# Fitting a nanobody to the helical face of a RelE toxin

A surface that mixes charged and oily side chains poses an awkward chemical problem. A binder must cover the nonpolar parts without stripping water from charges that it leaves unpaired. Our target, a type II toxin-antitoxin system RelE family toxin from Lentisphaera, offers such a surface, with lysines and glutamates beside methionine and isoleucine.

Target sequence: MSNYKIEFKKSALKEIEKINKTDAKKIMIRIGELASEPRPFNCIKLTNDDKYRVRVGDYRVLYEIIDELLVINVVKIKHRKEVYKQN

Starting nanobody: EVQLVESGGGQVETGGSLRLSCQASGSIPSDLDIAWFRQRPGKEREFVATIDWSDGSATYGSSVKGRFTISRDNAKSTVYLQMNSLKPEDTAVYYCYAFTRRSFSWGQGTQVTVSS

This is the structural model for those sequences.
Amino acid sequence: MSNYKIEFKKSALKEIEKINKTDAKKIMIRIGELASEPRPFNCIKLTNDDKYRVRVGDYRVLYEIIDELLVINVVKIKHRKEVYKQN
Amino acid sequence: EVQLVESGGGQVETGGSLRLSCQASGSIPSDLDIAWFRQRPGKEREFVATIDWSDGSATYGSSVKGRFTISRDNAKSTVYLQMNSLKPEDTAVYYCYAFTRRSFSWGQGTQVTVSS
């Protein structure tokens, strides 16, 4: 069984600090689950980005998977009503 | 940072009870939370229960609500999972998971086997 190391992009850490305590706990629990299964049944692979997304309540967690290093890098945590136009 | 040691696993008959313990040590942050997860054979690791270290409020997964109770003893830095009315479906490795907004730790797990 693979056990992936979870890393956070600096901006993602700042995002989760702004989220209320209850929702932040749900998000951290979900992220912890990714360590044993980085591609859960309900994840979405984003086209042409090599990134993945999971839903946690009203939030979306965007992450990268680096299988060669057994690393998951959490990139973004946003409320579902927010627009992800970051390019 | 935070080390977790689970204990209390074992074999029990259907309908029986077990109490699991998760002892935390090391540098325990004030905003730490502790949860139990389990991994049933051939399945993904799934959430079982969590307890807020500061106020003791608890949340349960739907498959265990009403049968399992999570509790804490802050003086002993220990979280417990009381498992009642056990079913064969509860057979799994049970993991303790400690987390903050910035970090997390897993224990090594303790096996629970529920026989018919």
């Amino acid at each position: 069984m693979s056990n992936y190391k979870i890393e956070f992009k600096k901006s993602a850490l700042k995002e989760i600090e702004k989220i209320n305590k209850t929702d932040a706990k749900k998000i951290m629990i979900r992220i912890g689950e990714l360590a044993s299964e980085p591609r859960p049944f309900n994840c979405i692979k984003l086209t042409n980005d090599d990134k993945y997304r999971v839903r946690v309540g009203d939030y979306r967690v965007l992450y990268e998977i680096i299988d060669e290093l057994l690393v998951i890098n959490v990139v973004k945590i946003k409320h579902r009503k927010e627009v992800y136009k970051q390019n | 940072e935070v080390q977790l040691v689970e204990s209390g696993g074992g074999q029990v008959e259907t309908g029986g009870s077990l109490r699991l313990s998760c002892q935390a040590s090391g540098s325990i942050p004030s905003d730490l939370d502790i949860a139990w997860f389990r991994q049933r054979p051939g399945k993904e690791r799934e959430f079982v229960a969590t307890i807020d270290w500061s106020d003791g409020s608890a949340t349960y997964g739907s498959s265990v609500k009403g049968r399992f109770t999570i509790s804490r003893d802050n003086a002993k830095s220990t979280v417990y999972l009381q498992m009642n009315s056990l079913k064969p479906e509860d057979t799994a490795v049970y993991y303790c998971y400690a987390f903050t907004r910035r970090s997390f730790s897993w224990g090594q797990g303790t096996q629970v086997t529920v026989s018919s």

The structures here are computed, so every binding effect is a prediction rather than a measurement. Numbering runs sequentially along each chain, without an antibody scheme. Each step mutates the template, meaning the best nanobody so far.

## CDR2 and the CDR3 arginines

Problem: Is the threonine 50 to glutamate variant predicted to bind more tightly or more loosely than the template?

Solution: Neither, so the template stays. This CDR2 position trades contact with target Ile29 for a salt bridge to target Lys25, while binder Phe47 also loses Ile29. Gain and loss may cancel.

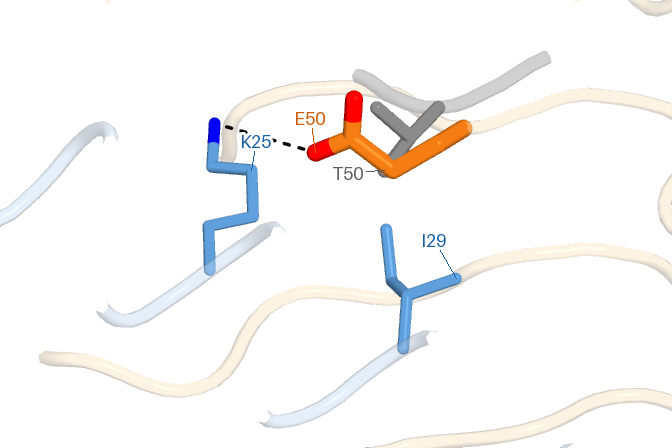
Threonine 50 to glutamate, with the old side chain gray, the new one orange, and target Lys25 and Ile29 blue. The close-ups each come from a single predicted structure, whose polar contacts are dashed; only those that persist from model to model count as bonds in the text.

Problem: Does arginine 101 to lysine make modelled binding better or worse?

Solution: It is about the same, and arginine stays. Arginine hydrogen-bonds to the target backbone at Ile16, Glu17 and Ile19. Lysine keeps the Glu17 and Ile19 bonds and touches target Ala24, so either positive donor seems to serve.

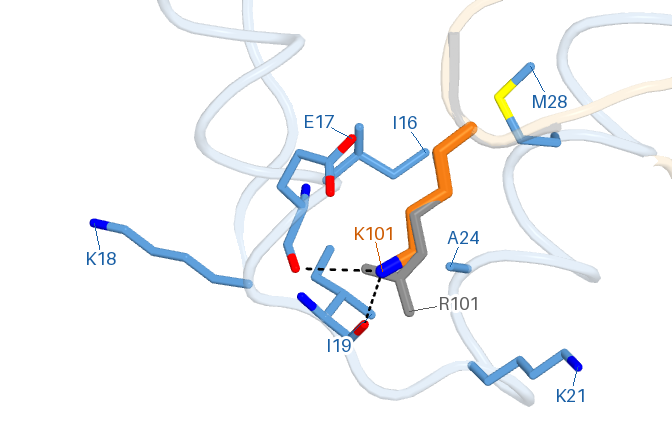
Arginine 101 to lysine, near target Ile16, Glu17, Ile19 and Ala24.

Problem: Does the arginine 102 to serine variant retain less predicted affinity than the template?

Solution: No, about as much, and the template stands. A salt bridge to target Glu17 disappears, and serine only grazes target Leu13. Nearby binder residues gain packing, which may compensate.

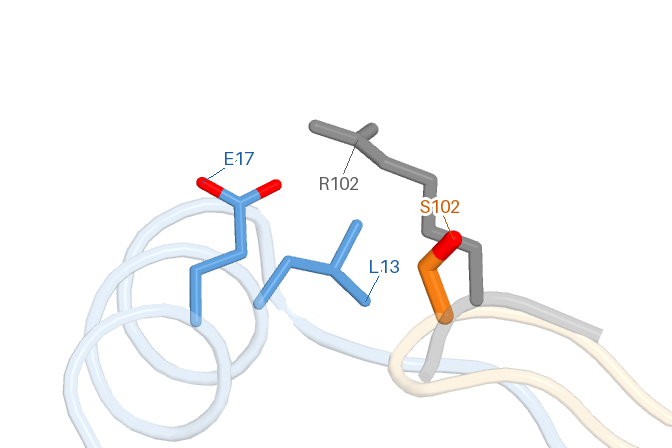
Arginine 102 to serine, beside target Leu13 and Glu17.

## The central helix and its flanks

Problem: Would phenylalanine 99 to tyrosine be preferred for engaging the target?

Solution: No, the predictions are about level, so phenylalanine remains. Both rings lie against target Lys25, Met28 and Ile29, and the added hydroxyl finds no new partner.

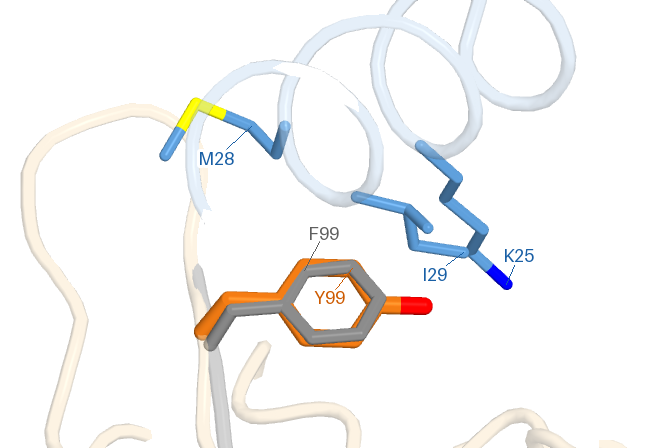
Phenylalanine 99 to tyrosine, against target Lys25, Met28 and Ile29.

Problem: Together, do aspartate 52 to glutamine, arginine 102 to asparagine and phenylalanine 104 to methionine tighten or loosen predicted binding?

Solution: They loosen it and are dropped. In the template, Asp52 pairs with target Lys21 and Lys25, Arg102 pairs with target Glu17, and Phe104 touches target Ile6. Losing those charges may hurt, but the variant cannot be placed reliably, and no single mutation can be blamed.

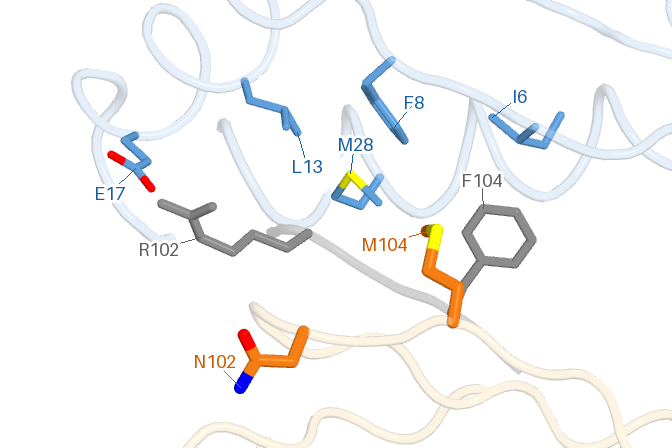
Phenylalanine 104 to methionine and arginine 102 to asparagine, overlaid on the template's pose near target Ile6, Phe8 and Glu17.

Problem: Should we expect better or worse binding from phenylalanine 99 to leucine?

Solution: Worse, so the ring stays. The variant's position on the target is uncertain. Leucine is also oily, but probably cannot span target Lys25, Met28 and Ile29 as a broad, flat ring does.

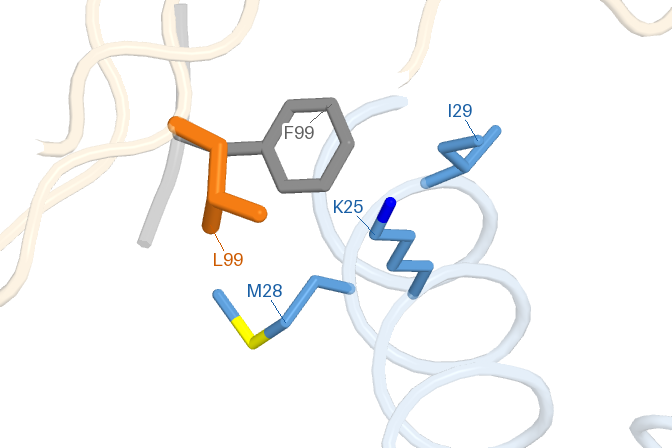
Phenylalanine 99 to leucine, superimposed on the template's pose beside target Lys25, Met28 and Ile29.

Problem: Is predicted affinity lost on combining aspartate 33 to serine, arginine 101 to tryptophan and arginine 102 to serine?

Solution: Yes, and the template is kept. The mutations remove the partners of target Lys25 and Glu17, including the arginine that grips the target backbone. No dependable structure emerges, and their effects cannot be separated.

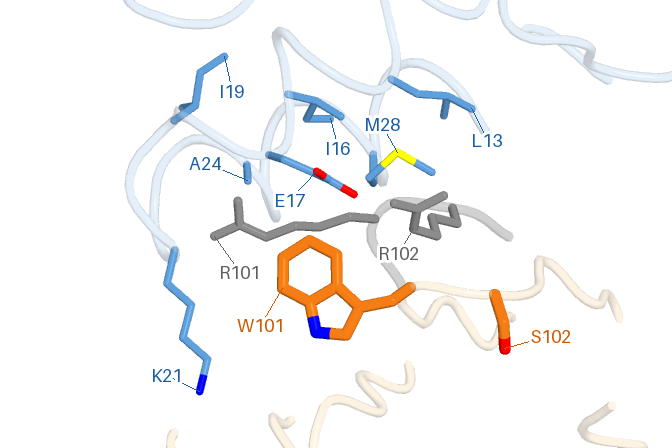
Arginine 101 to tryptophan and arginine 102 to serine, laid on the template's pose near target Ile16, Glu17 and Ile19.

Problem: Would the predictions favor phenylalanine 99 to serine over the template?

Solution: No, the template is predicted to bind far better and stays. The variant's pose is unresolved, but small, polar serine presumably leaves target Met28 and Ile29 uncovered. Aromatic rings fare best here, followed by leucine and then serine.

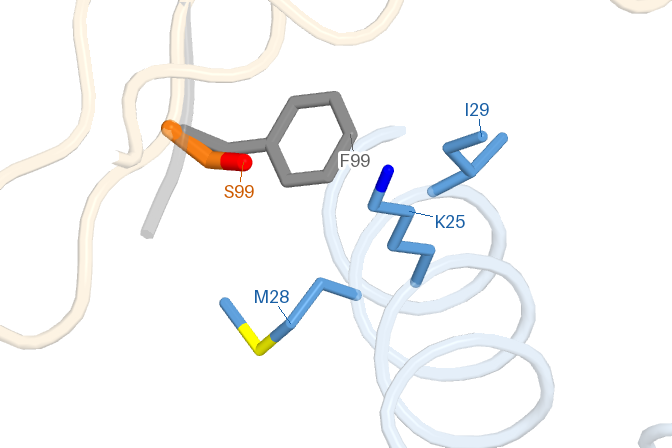
Phenylalanine 99 to serine, placed on the template's pose by target Lys25, Met28 and Ile29.

## The sides of CDR3, and CDR1

Problem: Does tyrosine 97 to methionine give a tighter or looser modelled binder?

Solution: Tighter, and it becomes the template. Tyrosine hydrogen-bonds to the backbone of target Met28 and rests on Gly32, which methionine only brushes. Binder Arg101 loses some packing, but binder Phe104 gains target Phe8 and Met28, and binder Arg102 gains target Leu13. A slimmer, flexible side chain may let its neighbors settle closer.

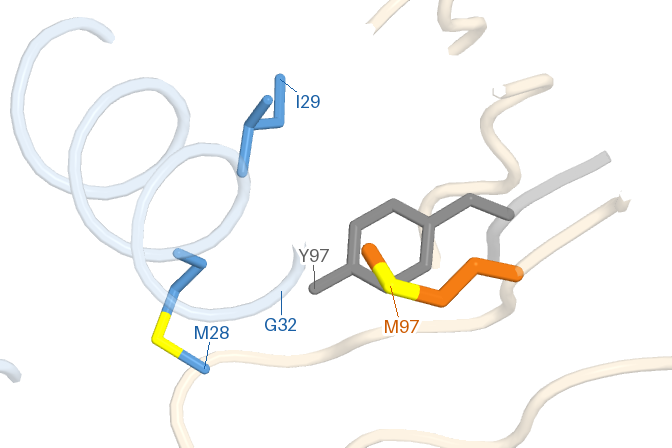
Tyrosine 97 to methionine, near target Met28, Ile29 and Gly32.

Problem: Is computed binding better or worse after aspartate 33 to leucine?

Solution: Far worse, so aspartate stays. This CDR1 residue forms a salt bridge with target Lys25. There is no trustworthy pose for the variant, but leucine offers that charge no partner, a likely cost.

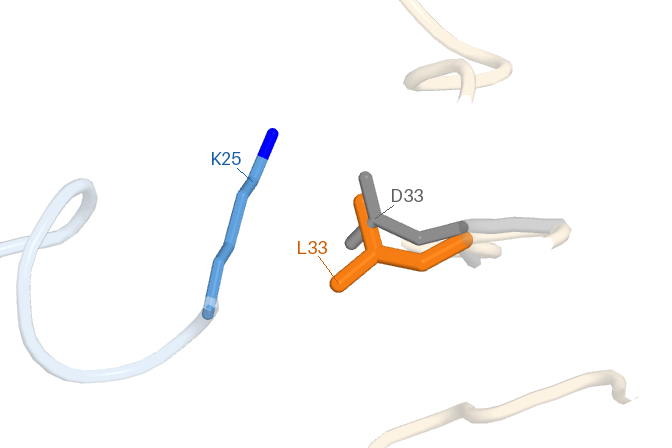
Aspartate 33 to leucine, overlaid on the template's pose beside target Lys25.

Problem: Does the phenylalanine 104 to glutamine variant hold less predicted affinity?

Solution: No, it holds more and is carried forward. The ring touches target Ile6, Phe8, Met28, Ile31 and Gly32. Glutamine rests on Met28 and hydrogen-bonds to its backbone, while binder Arg101 gains target Ala24. The new bond or the reduced bulk may outweigh the lost packing.

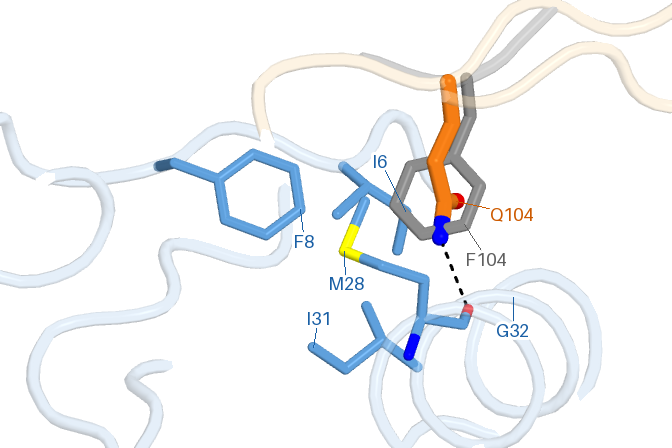
Phenylalanine 104 to glutamine, among target Ile6, Phe8, Met28, Ile31 and Gly32.

Problem: Would serine 103 to tyrosine be preferred over the template?

Solution: Yes, it is predicted to bind better and is kept. Serine skims target Met28, and tyrosine only skims Met28 and Phe8, which explains little. Binder Gln104 now packs against target Phe8, so the benefit may be indirect.

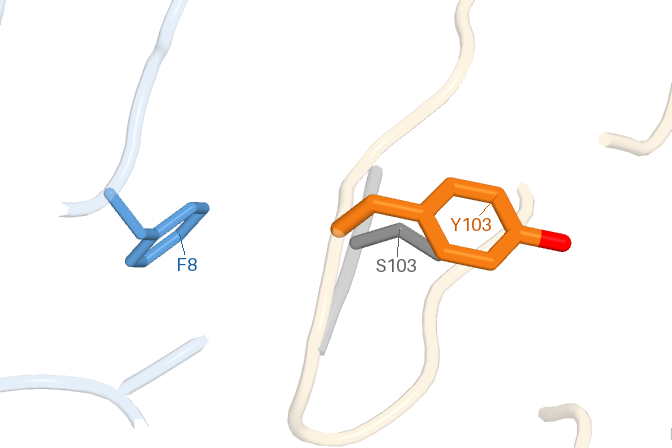
Serine 103 to tyrosine, near target Phe8.

## Around the target's lysines

Problem: On this template, does threonine 50 to glutamate tighten or loosen modelled binding?

Solution: It loosens it, so threonine stays. Glutamate again pairs with target Lys25, now keeping contact with Ile29, but binder Arg101 loses its bond to the backbone of target Ile16. With binder Asp33 and Asp52 already at that lysine, another acid may add little.

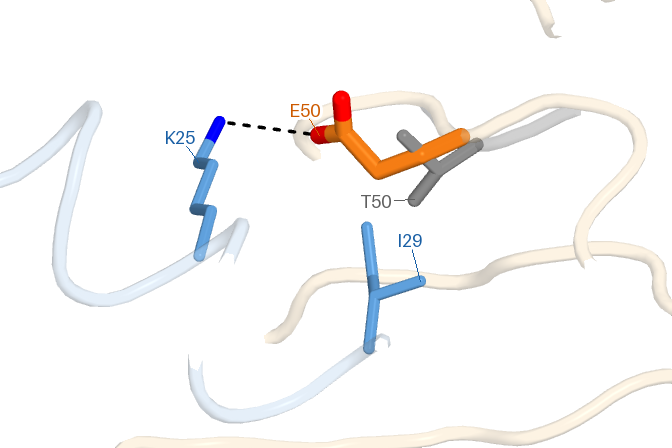
Threonine 50 to glutamate, beside target Lys25 and Ile29.

Problem: Does aspartate 33 to serine, on its own, improve or worsen expected binding?

Solution: It worsens it greatly and is discarded. The variant cannot be positioned with confidence. Polar serine fares as badly as oily leucine, which points to the lost charge beside target Lys25.

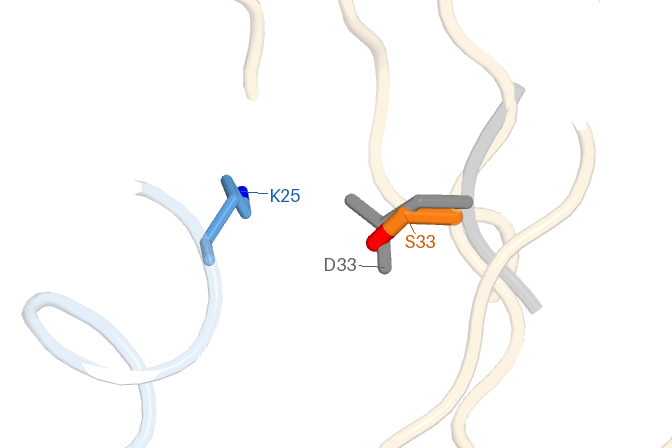
Aspartate 33 to serine, superimposed on the template's pose next to target Lys25.

Problem: Does a variant combining aspartate 33 to serine, threonine 50 to glutamate and glutamine 104 to valine retain less predicted affinity?

Solution: No, it holds more and becomes the template. Binder Ser33 hardly reaches target Lys25, but binder Glu50 supplies a salt bridge to it. Valine gives up glutamine's contacts with target Phe8 and Met28 to sit on Gly32, where binder Met97 gains packing and binder Trp106 gains a backbone hydrogen bond. Binder Arg45 and Phe47 lose backbone bonds elsewhere.

The mutations at 33 and 50 each lower predicted binding when made alone on the same template. Together they plausibly relocate an acid, avoiding both a shortage and a surplus, though valine's share of the gain is unknown.

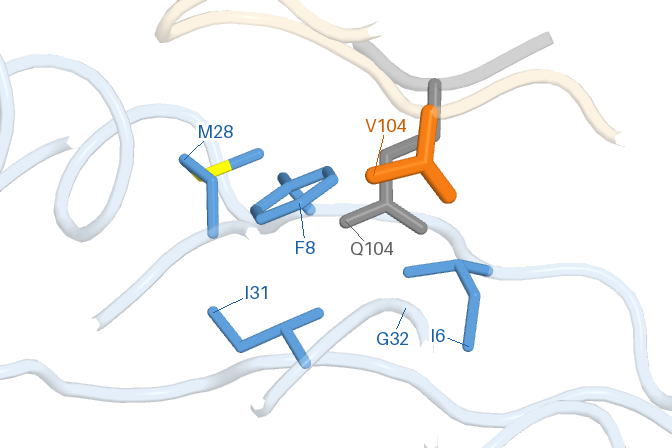
Glutamine 104 to valine, near target Phe8, Met28 and Gly32.

Problem: Would aspartate 52 to tyrosine be favored for engaging the target?

Solution: No, the template is predicted to bind better and stays. Tyrosine leans on target Lys21 but forfeits salt bridges to both Lys21 and Lys25, and binder Asp55 loses its own bridge to Lys21. Packing seems a poor substitute for charge pairing here.

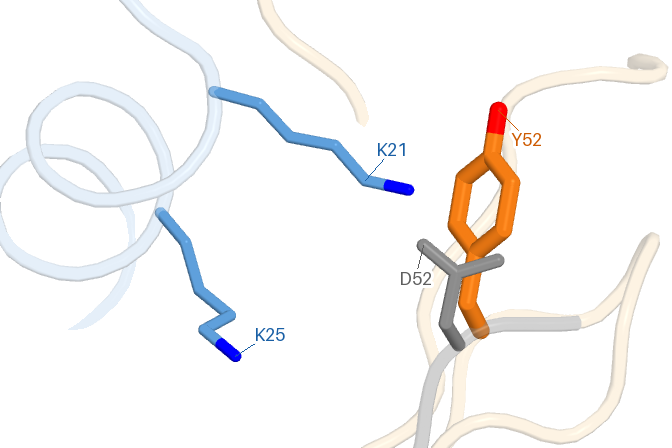
Aspartate 52 to tyrosine, beside target Lys21 and Lys25.

## The whole interface

The best design carries Ser33, Glu50, Met97, Tyr103 and Val104. It is predicted to bind far better than the starting nanobody, with a confidently modelled interface.

Final sequence: EVQLVESGGGQVETGGSLRLSCQASGSIPSDLSIAWFRQRPGKEREFVAEIDWSDGSATYGSSVKGRFTISRDNAKSTVYLQMNSLKPEDTAVYYCMAFTRRYVSWGQGTQVTVSS

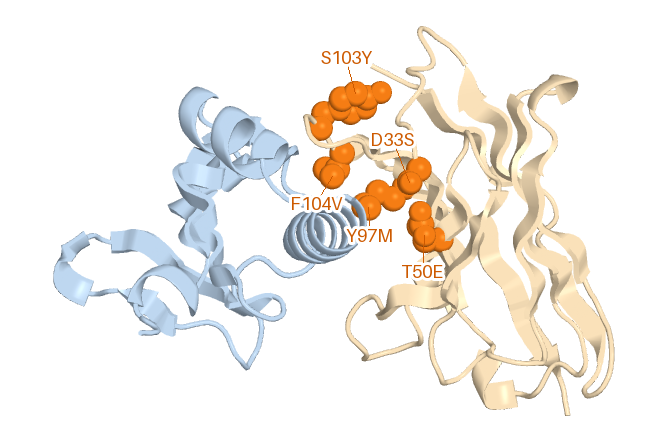
The final complex, with the target pale blue, the binder pale orange and side chains that differ from the start as orange spheres.

The predictions favor acids facing target Lys21 and Lys25, supplied here by binder Glu50, Asp52 and Asp55. They favor an aromatic ring at binder position 99, across target Lys25, Met28 and Ile29, and a positive donor at binder position 101 for the target backbone around Glu17. Near target Gly32, the best design uses Met97 and Val104 where the start has rings, with Tyr103 alongside. Framework residues Phe37, Phe47 and Trp106 help cover the helix.

The models argue against removing the ring at binder position 99, replacing Asp52, or dropping the acid at 33 without supplying one at 50. Keeping acids at both 33 and 50 brings no predicted gain, so those positions are best chosen together.